# Designing a minibinder against Pyrobaculum peroxiredoxin

The target is peroxiredoxin from Pyrobaculum.

Target sequence: MAKVAVVVVSDDEKFDLALMFAYRSYINKRFSDLKVLFFGPSQRRLAKLEGENLKILSELVQAGVVDSACVRYAENWGLSEEITKRGVRLASFGERLAALLNDGYYTITF

Starting binder sequence: NALKEVKELIKDSDDRQKYEFFRNYAKGLGLAGLSEEFKAKFFLKIMEENEGKSDDEIQRAINRALTAYAKAVKAQQ

Here is the predicted structure of the unmutated complex.
Amino acid sequence: MAKVAVVVVSDDEKFDLALMFAYRSYINKRFSDLKVLFFGPSQRRLAKLEGENLKILSELVQAGVVDSACVRYAENWGLSEEITKRGVRLASFGERLAALLNDGYYTITF
Amino acid sequence: NALKEVKELIKDSDDRQKYEFFRNYAKGLGLAGLSEEFKAKFFLKIMEENEGKSDDEIQRAINRALTAYAKAVKAQQ
């Protein structure tokens, strides 16, 4: 079974599709490992996430599925507190993606 | 004391980042009422139990420990 890294860039409806895809993939055990990384514009939506989507995010966070959000973007846009309150750690996107790719993950970008 | 130990530990930028993650996530879980000394002791215990592990493993341990504690607190209500 494949190892998959879901990279979420979009702050529009594609963000919601990425979150739903990650959630359903996790629940149905579609992959041998699943990681979600937030990079760029998606982090603005992440920082404001509420309601049902926040519940889904929280479950993924607690399951260890959410890898990180980009520290540089978060700092540049003042998003660090709201992102980390939601349980998403900040890290170098480049370093995290490279580590996953070097470990054989496939990427899917939304 | 624990506050003094955390102050020394977070002189390192990576450990400071871990402590800030710990504090922010605790707040997001509704644990803002915990004393500063208790939070420091809790954080130091996590760091000690995970000594020598990667940064990724330690941050995941922080997440698991806070999540478990928050669930235990809510179960008592």

All structures and binding outcomes described here are computer predictions, not measurements.

## Around the target's G87 and R89

The first variant carries N63R. In the starting design, N63 on binder helix 4 makes a hydrogen bond to the backbone of G87, in a target loop. Predicted binding is greatly reduced. The model finds no reliable placement for the binder, so there are no new contacts to interpret. A backbone hydrogen bond demands a particular distance and angle, which a short amide probably meets more easily than a long, charged arginine.

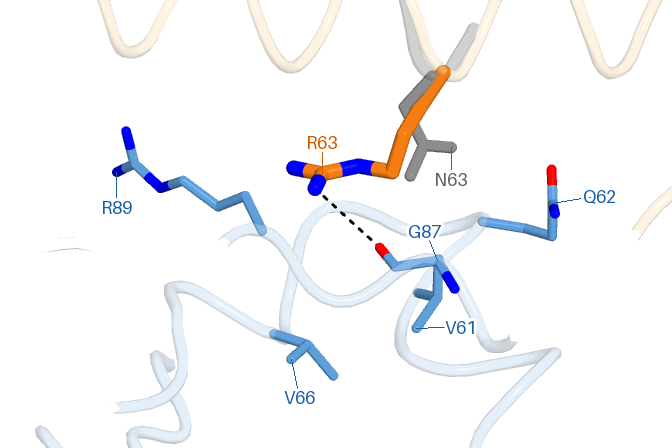
N63R with target V61, Q62, V66, G87 and R89, showing the old side chain in gray, the new one in orange and target residues in blue. Here and below, any dashes link polar atoms that lie close in one sampled model; the text goes by what most predictions agree on, which may be fewer bonds.

D56Y, also made on the starting design, changes a helix 4 aspartate that packs against target R89 and forms salt bridges with R89 and R96, while lying near the target's like-charged D67. The mutation is expected to hurt badly, and the modelled complex becomes uncertain. A neutral tyrosine cannot form salt bridges, and their loss likely outweighs any relief from repulsion by D67.

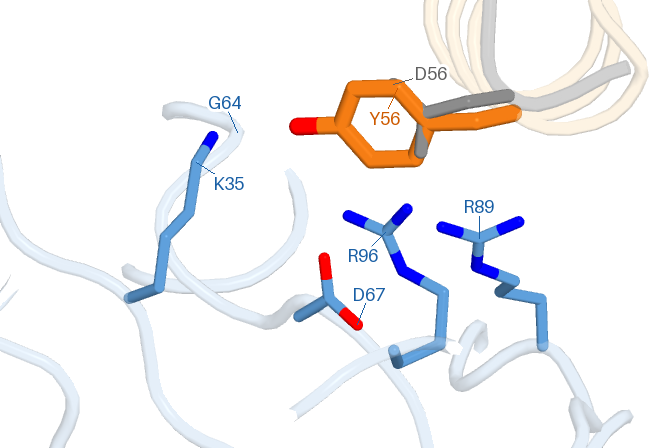
D56Y overlaid on the earlier design's pose, with target K35, D67, R89 and R96.

On binder helix 2, Y25L replaces a tyrosine that rests against target R86 and G87. Predicted binding falls far below that of the starting design, and no dependable bound arrangement emerges. Glycine leaves its backbone accessible, and a flat ring may cover such a surface better than a shorter, branched leucine.

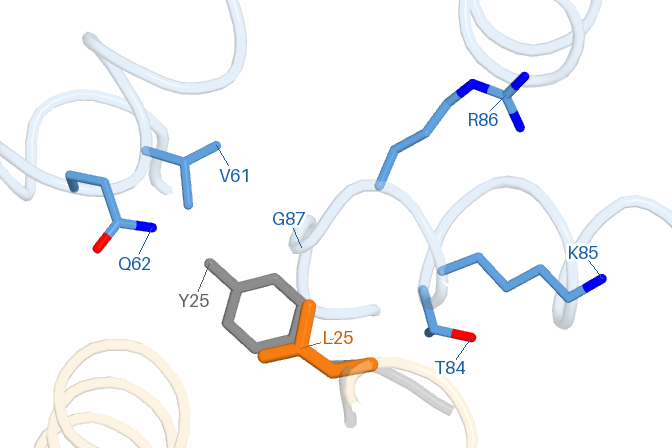
Y25L beside target V61, Q62 and T84 through G87.

K18F alters a helix 2 lysine that has no consistent contact with the target. Predicted binding is improved, and this variant becomes the current lead. F18 makes no consistent contact either, but other binder residues adjust: F21 gains packing against target V88, Q17 loses its hydrogen bond to the backbone of target L90, and D56 stops packing against target R89 while keeping its salt bridges. The benefit therefore seems indirect. Position 18 is about one helical turn from F21 and may influence how that ring sits.

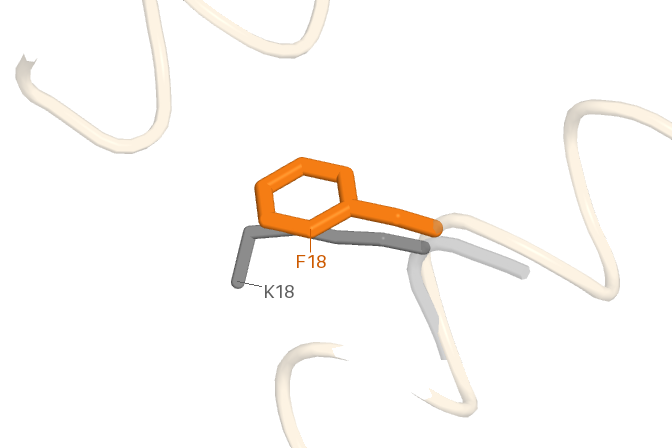
K18F on the binder, with no target residue close enough to be drawn.

N63R is next tried with K18F in place. Here, too, the asparagine it replaces bonds to the backbone of target G87. The variant is expected to bind far less well than the current lead, and its position on the target is unresolved. K18F apparently does nothing to make arginine acceptable at this site.

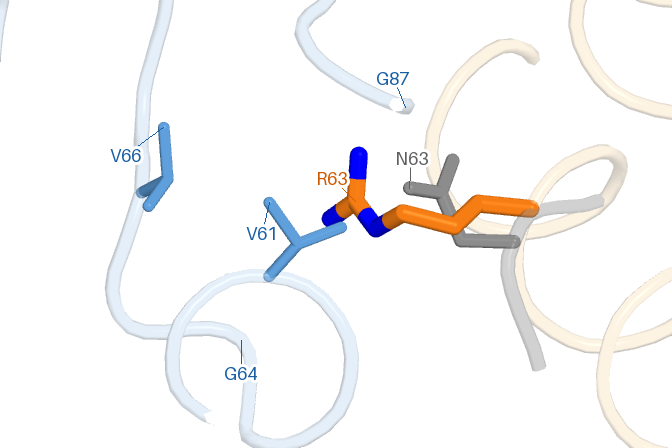
N63R in the K18F design, with target V61, G64, V66 and G87.

D55E lengthens an acidic side chain on helix 4 that only grazes target R89. Predicted binding drops sharply. E55 has no persistent target contact, and binder F21 loses its packing against target V88. A small shift of the binder could be involved, but the contacts do not fully explain so large an effect from one added methylene group.

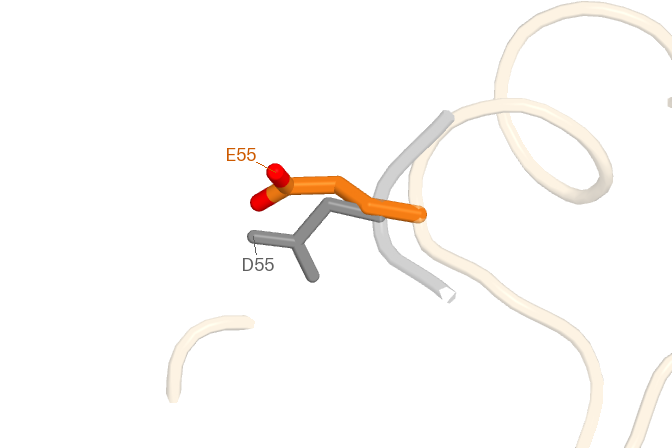
D55E on the binder, with no target residue near enough to show.

## The target's T84 and the adjoining loop

N24G removes a helix 2 side chain that both packs against and hydrogen bonds to T84, in a target helix. This is expected to hurt severely. G24 merely brushes target T84 and K85, and over on helix 4, binder N63 loses its bond to the target's G87 backbone. The asparagine probably helps hold the wider interface in register. Glycine also tends to loosen helices, which may add to the cost.

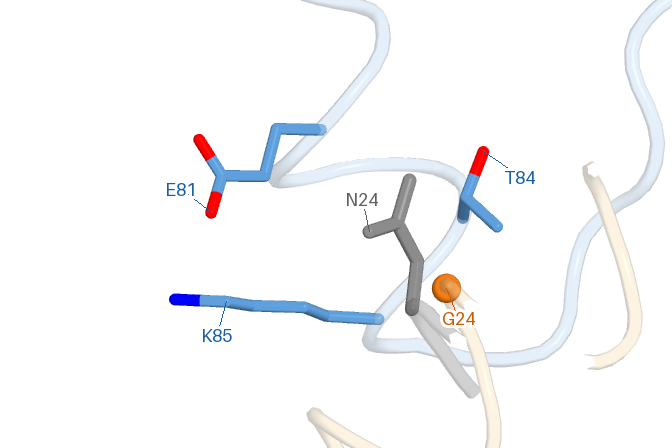
N24G facing target E81, T84 and K85.

F21R changes the helix 2 ring that lies across target T84, G87, V88 and R89. The result is a large reduction in predicted binding, with no trustworthy model of the complex. Arginine likely makes a poor substitute for a broad nonpolar face, and it would also bring a positive charge toward target R89.

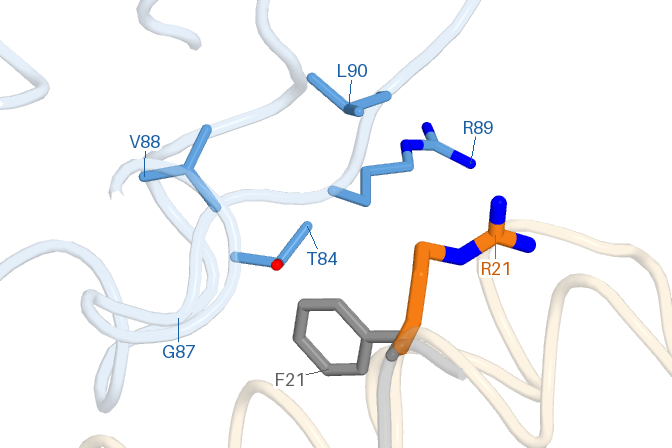
F21R superposed on the earlier design's pose, with target T84 and G87 through L90.

## From the target's Q62 across to R89

T67Q replaces a helix 4 threonine that sits against Q62, in a target helix. Predicted binding is essentially unchanged, so the current lead still carries K18F alone. Q67 packs against Q62 as the threonine does, which suggests that either neutral polar side chain can supply this contact and that extra reach adds little.

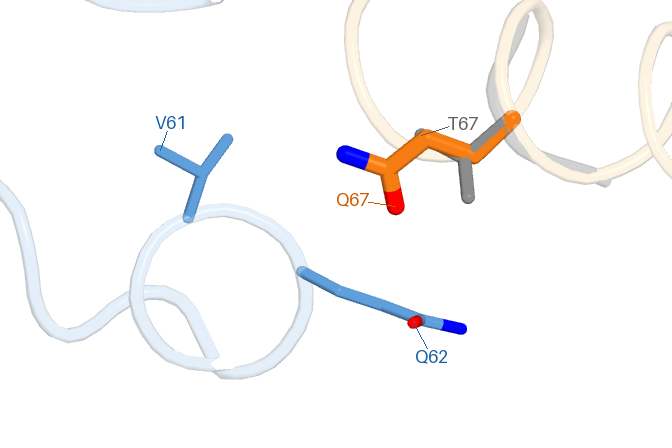
T67Q next to target V61 and Q62.

Q59M, on the same binder helix, swaps out a glutamine that packs against target R89. The mutation is expected to hurt. M59 still touches R89, but binder F21 no longer packs against target V88. The two side chains are similar in length, so the polar amide may simply be a better neighbor for the charged arginine. Keeping a contact does not guarantee keeping its value.

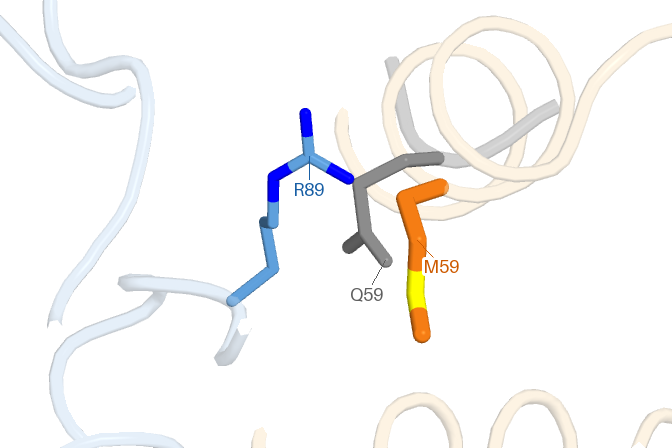
Q59M alongside target R89.

N63K puts lysine in place of the binder asparagine that bonds to the backbone of target G87. Predicted binding is much reduced, and the model cannot settle on where the binder sits. Lysine, like arginine, can donate hydrogen bonds, so the difficulty with both is probably their length, their positive charge or the two together.

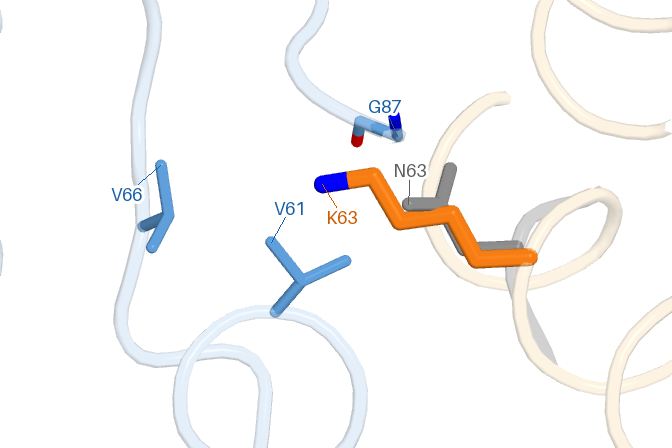
N63K laid onto the earlier design's pose, with target V61, V66 and G87.

F21I exchanges the binder ring covering target T84, G87, V88 and R89 for an aliphatic side chain. A steep loss of predicted binding follows, and the complex is too uncertain for its contacts to be read. Hydrophobicity alone seems insufficient here, since a smaller, branched isoleucine presumably cannot spread over the loop as phenylalanine does.

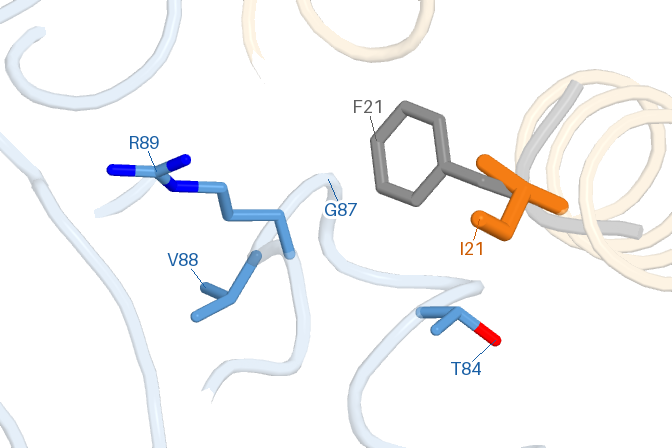
F21I with target T84, G87, V88 and R89.

T67P introduces proline where the helix 4 threonine meets target Q62. This mutation is expected to help, and the current lead now carries both K18F and T67P. P67 keeps the Q62 contact, while binder R60 gains packing against target G64 and binder N63 against target V61. Proline usually disrupts a helix because it lacks a backbone amide hydrogen. Here it may reshape helix 4 just enough to bring the preceding turns closer to the target.

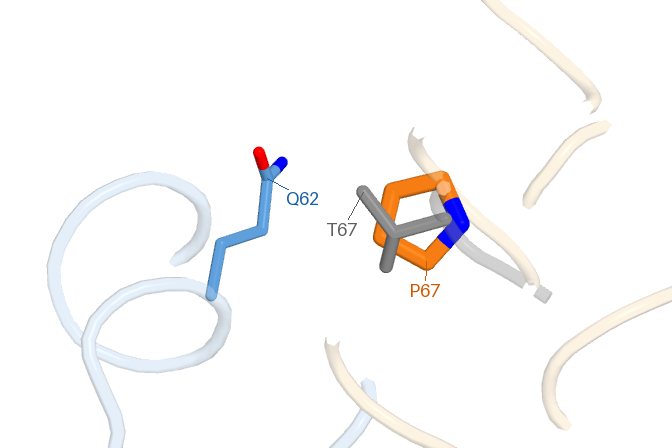
T67P beside target Q62.

On this new background, F21W enlarges the binder ring that spans target T84, G87, V88 and R89. Predicted binding is greatly reduced. W21 packs against T84, G87 and R89 and adds a hydrogen bond to the G87 backbone, but it misses V88. Elsewhere, binder Q17 gains a hydrogen bond to target E75, and binder Y25 reaches target V61. Binder D56 trades its salt bridges with target R89 and R96 for one with K35, and binder N63 loses its bond to G87. The bulkier ring appears to rearrange the interface, creating contacts that do not repay those it displaces.

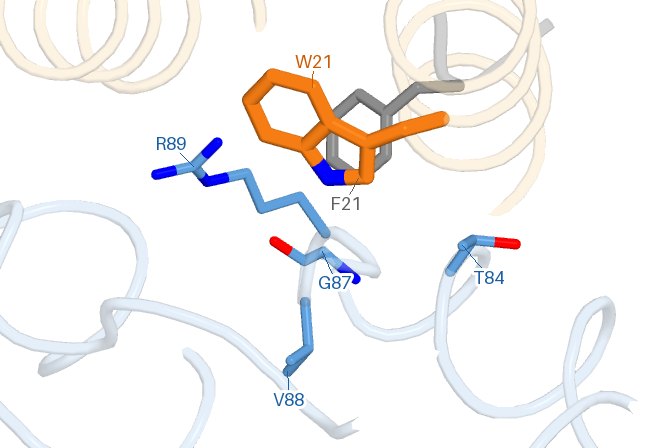
F21W against target T84, G87, V88 and R89.

N63R is now made in the design carrying K18F and T67P, where the asparagine packs against target V61 as well as bonding to the G87 backbone. It is expected to hurt badly. R63 keeps the V61 contact but lacks the hydrogen bond and lies close to the positive target R89, while binder R60 loses its packing against target G64. A missing bond and charge repulsion could likewise account for the earlier arginine and lysine results at this position.

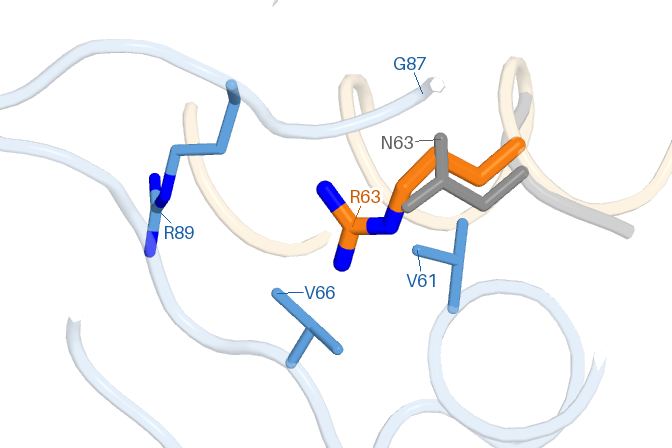
N63R in the K18F and T67P design, with target V61, V66, G87 and R89.

## The edges of the interface

Q17D places a negative charge on helix 2, at a residue with no lasting target contact in the current lead. Predicted binding stays about the same, and the mutation is not carried forward. D17 does not engage the target either, which is probably why the change is tolerated.

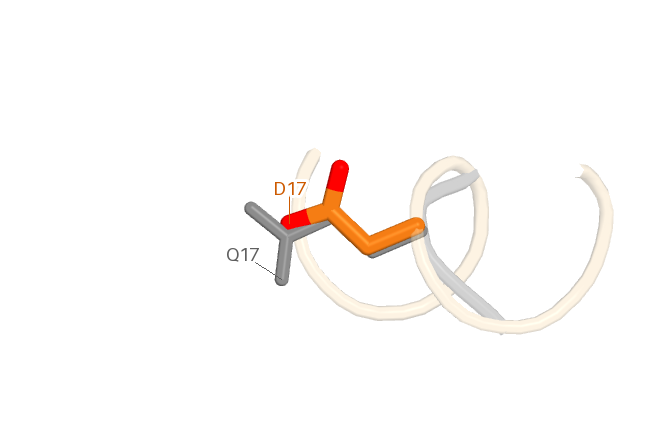
Q17D on the binder, with no target residue within drawing range.

G28Q adds a side chain farther along helix 2, where glycine makes only glancing contact with target K85. Predicted binding suffers heavily, and the binder has no well-defined position on the target. With no contacts to inspect, the cause is uncertain, but the helix may pass too close to the target to leave room for glutamine.

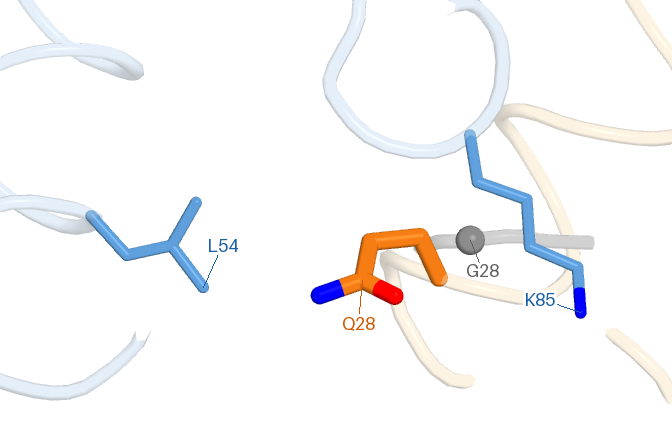
G28Q near target L54 and K85.

P67R replaces the helix 4 proline that rests against target Q62. The variant is expected to bind far less well than the current lead. R67 still packs against Q62, but binder N63 loses its contact with target V61. Every residue tried at position 67 touches Q62, so that contact cannot explain their differences. Removing proline may undo a useful helix shape, and since glutamine does about as well as threonine, arginine's charge or greater bulk may carry a further cost.

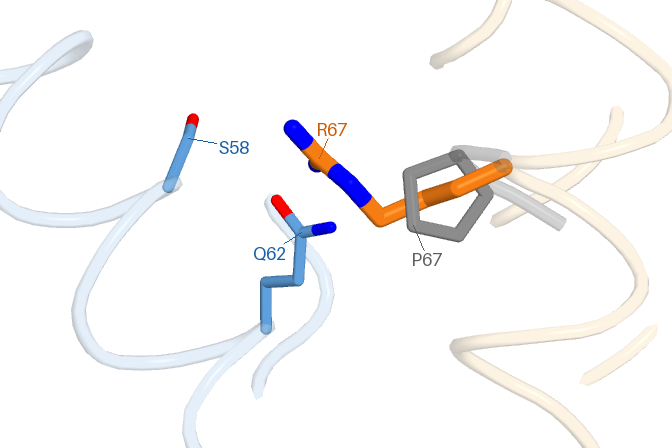
P67R with target S58 and Q62.

## The interface as a whole

The best design overall carries K18F and T67P, and its predicted binding is greatly improved over the starting design, with a confidently modelled interface.

Final binder sequence: NALKEVKELIKDSDDRQFYEFFRNYAKGLGLAGLSEEFKAKFFLKIMEENEGKSDDEIQRAINRALPAYAKAVKAQQ

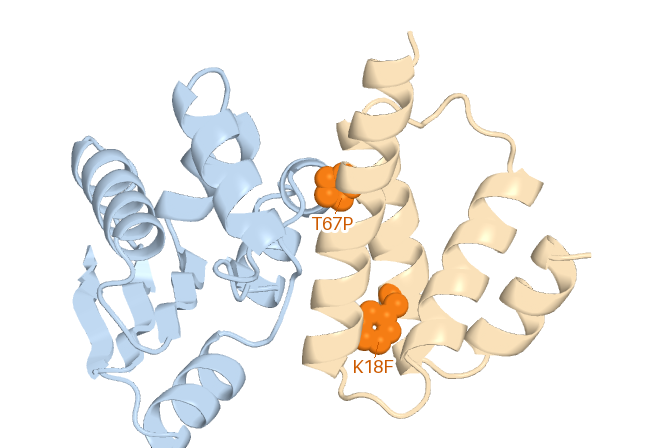
The whole final complex, with the target in pale blue, the binder in pale orange and the side chains changed by K18F and T67P as orange spheres.

The predictions favor a binder that covers the target's G87 to R89 loop with closely fitted side chains. On helix 2, position 21 calls for phenylalanine, with charged, aliphatic and larger aromatic replacements all strongly disfavored. Binder Y25 supplies a further ring against target R86 and G87, and binder N24 a short amide that bonds to target T84. Binder K27 forms a salt bridge with target E81, although no variant tests its importance.

On helix 4, the predictions favor a negative charge at position 56 to pair with target R89 and R96, a polar glutamine at 59 beside R89, and a short, neutral asparagine at 63 to bond to the target's G87 backbone. Proline at 67, like phenylalanine at 18 on helix 2, seems to help through its neighbors, so both preferences may be particular to this scaffold.

The changes to avoid, on these predictions, are long positive side chains at binder positions 21, 63 and 67, and mutations that sacrifice the salt bridges of D56 or the hydrogen bonds of N24 and N63. Light contact is no promise of freedom: position 17 tolerates aspartate, but the model strongly prefers glycine to glutamine at 28 and aspartate to glutamate at 55.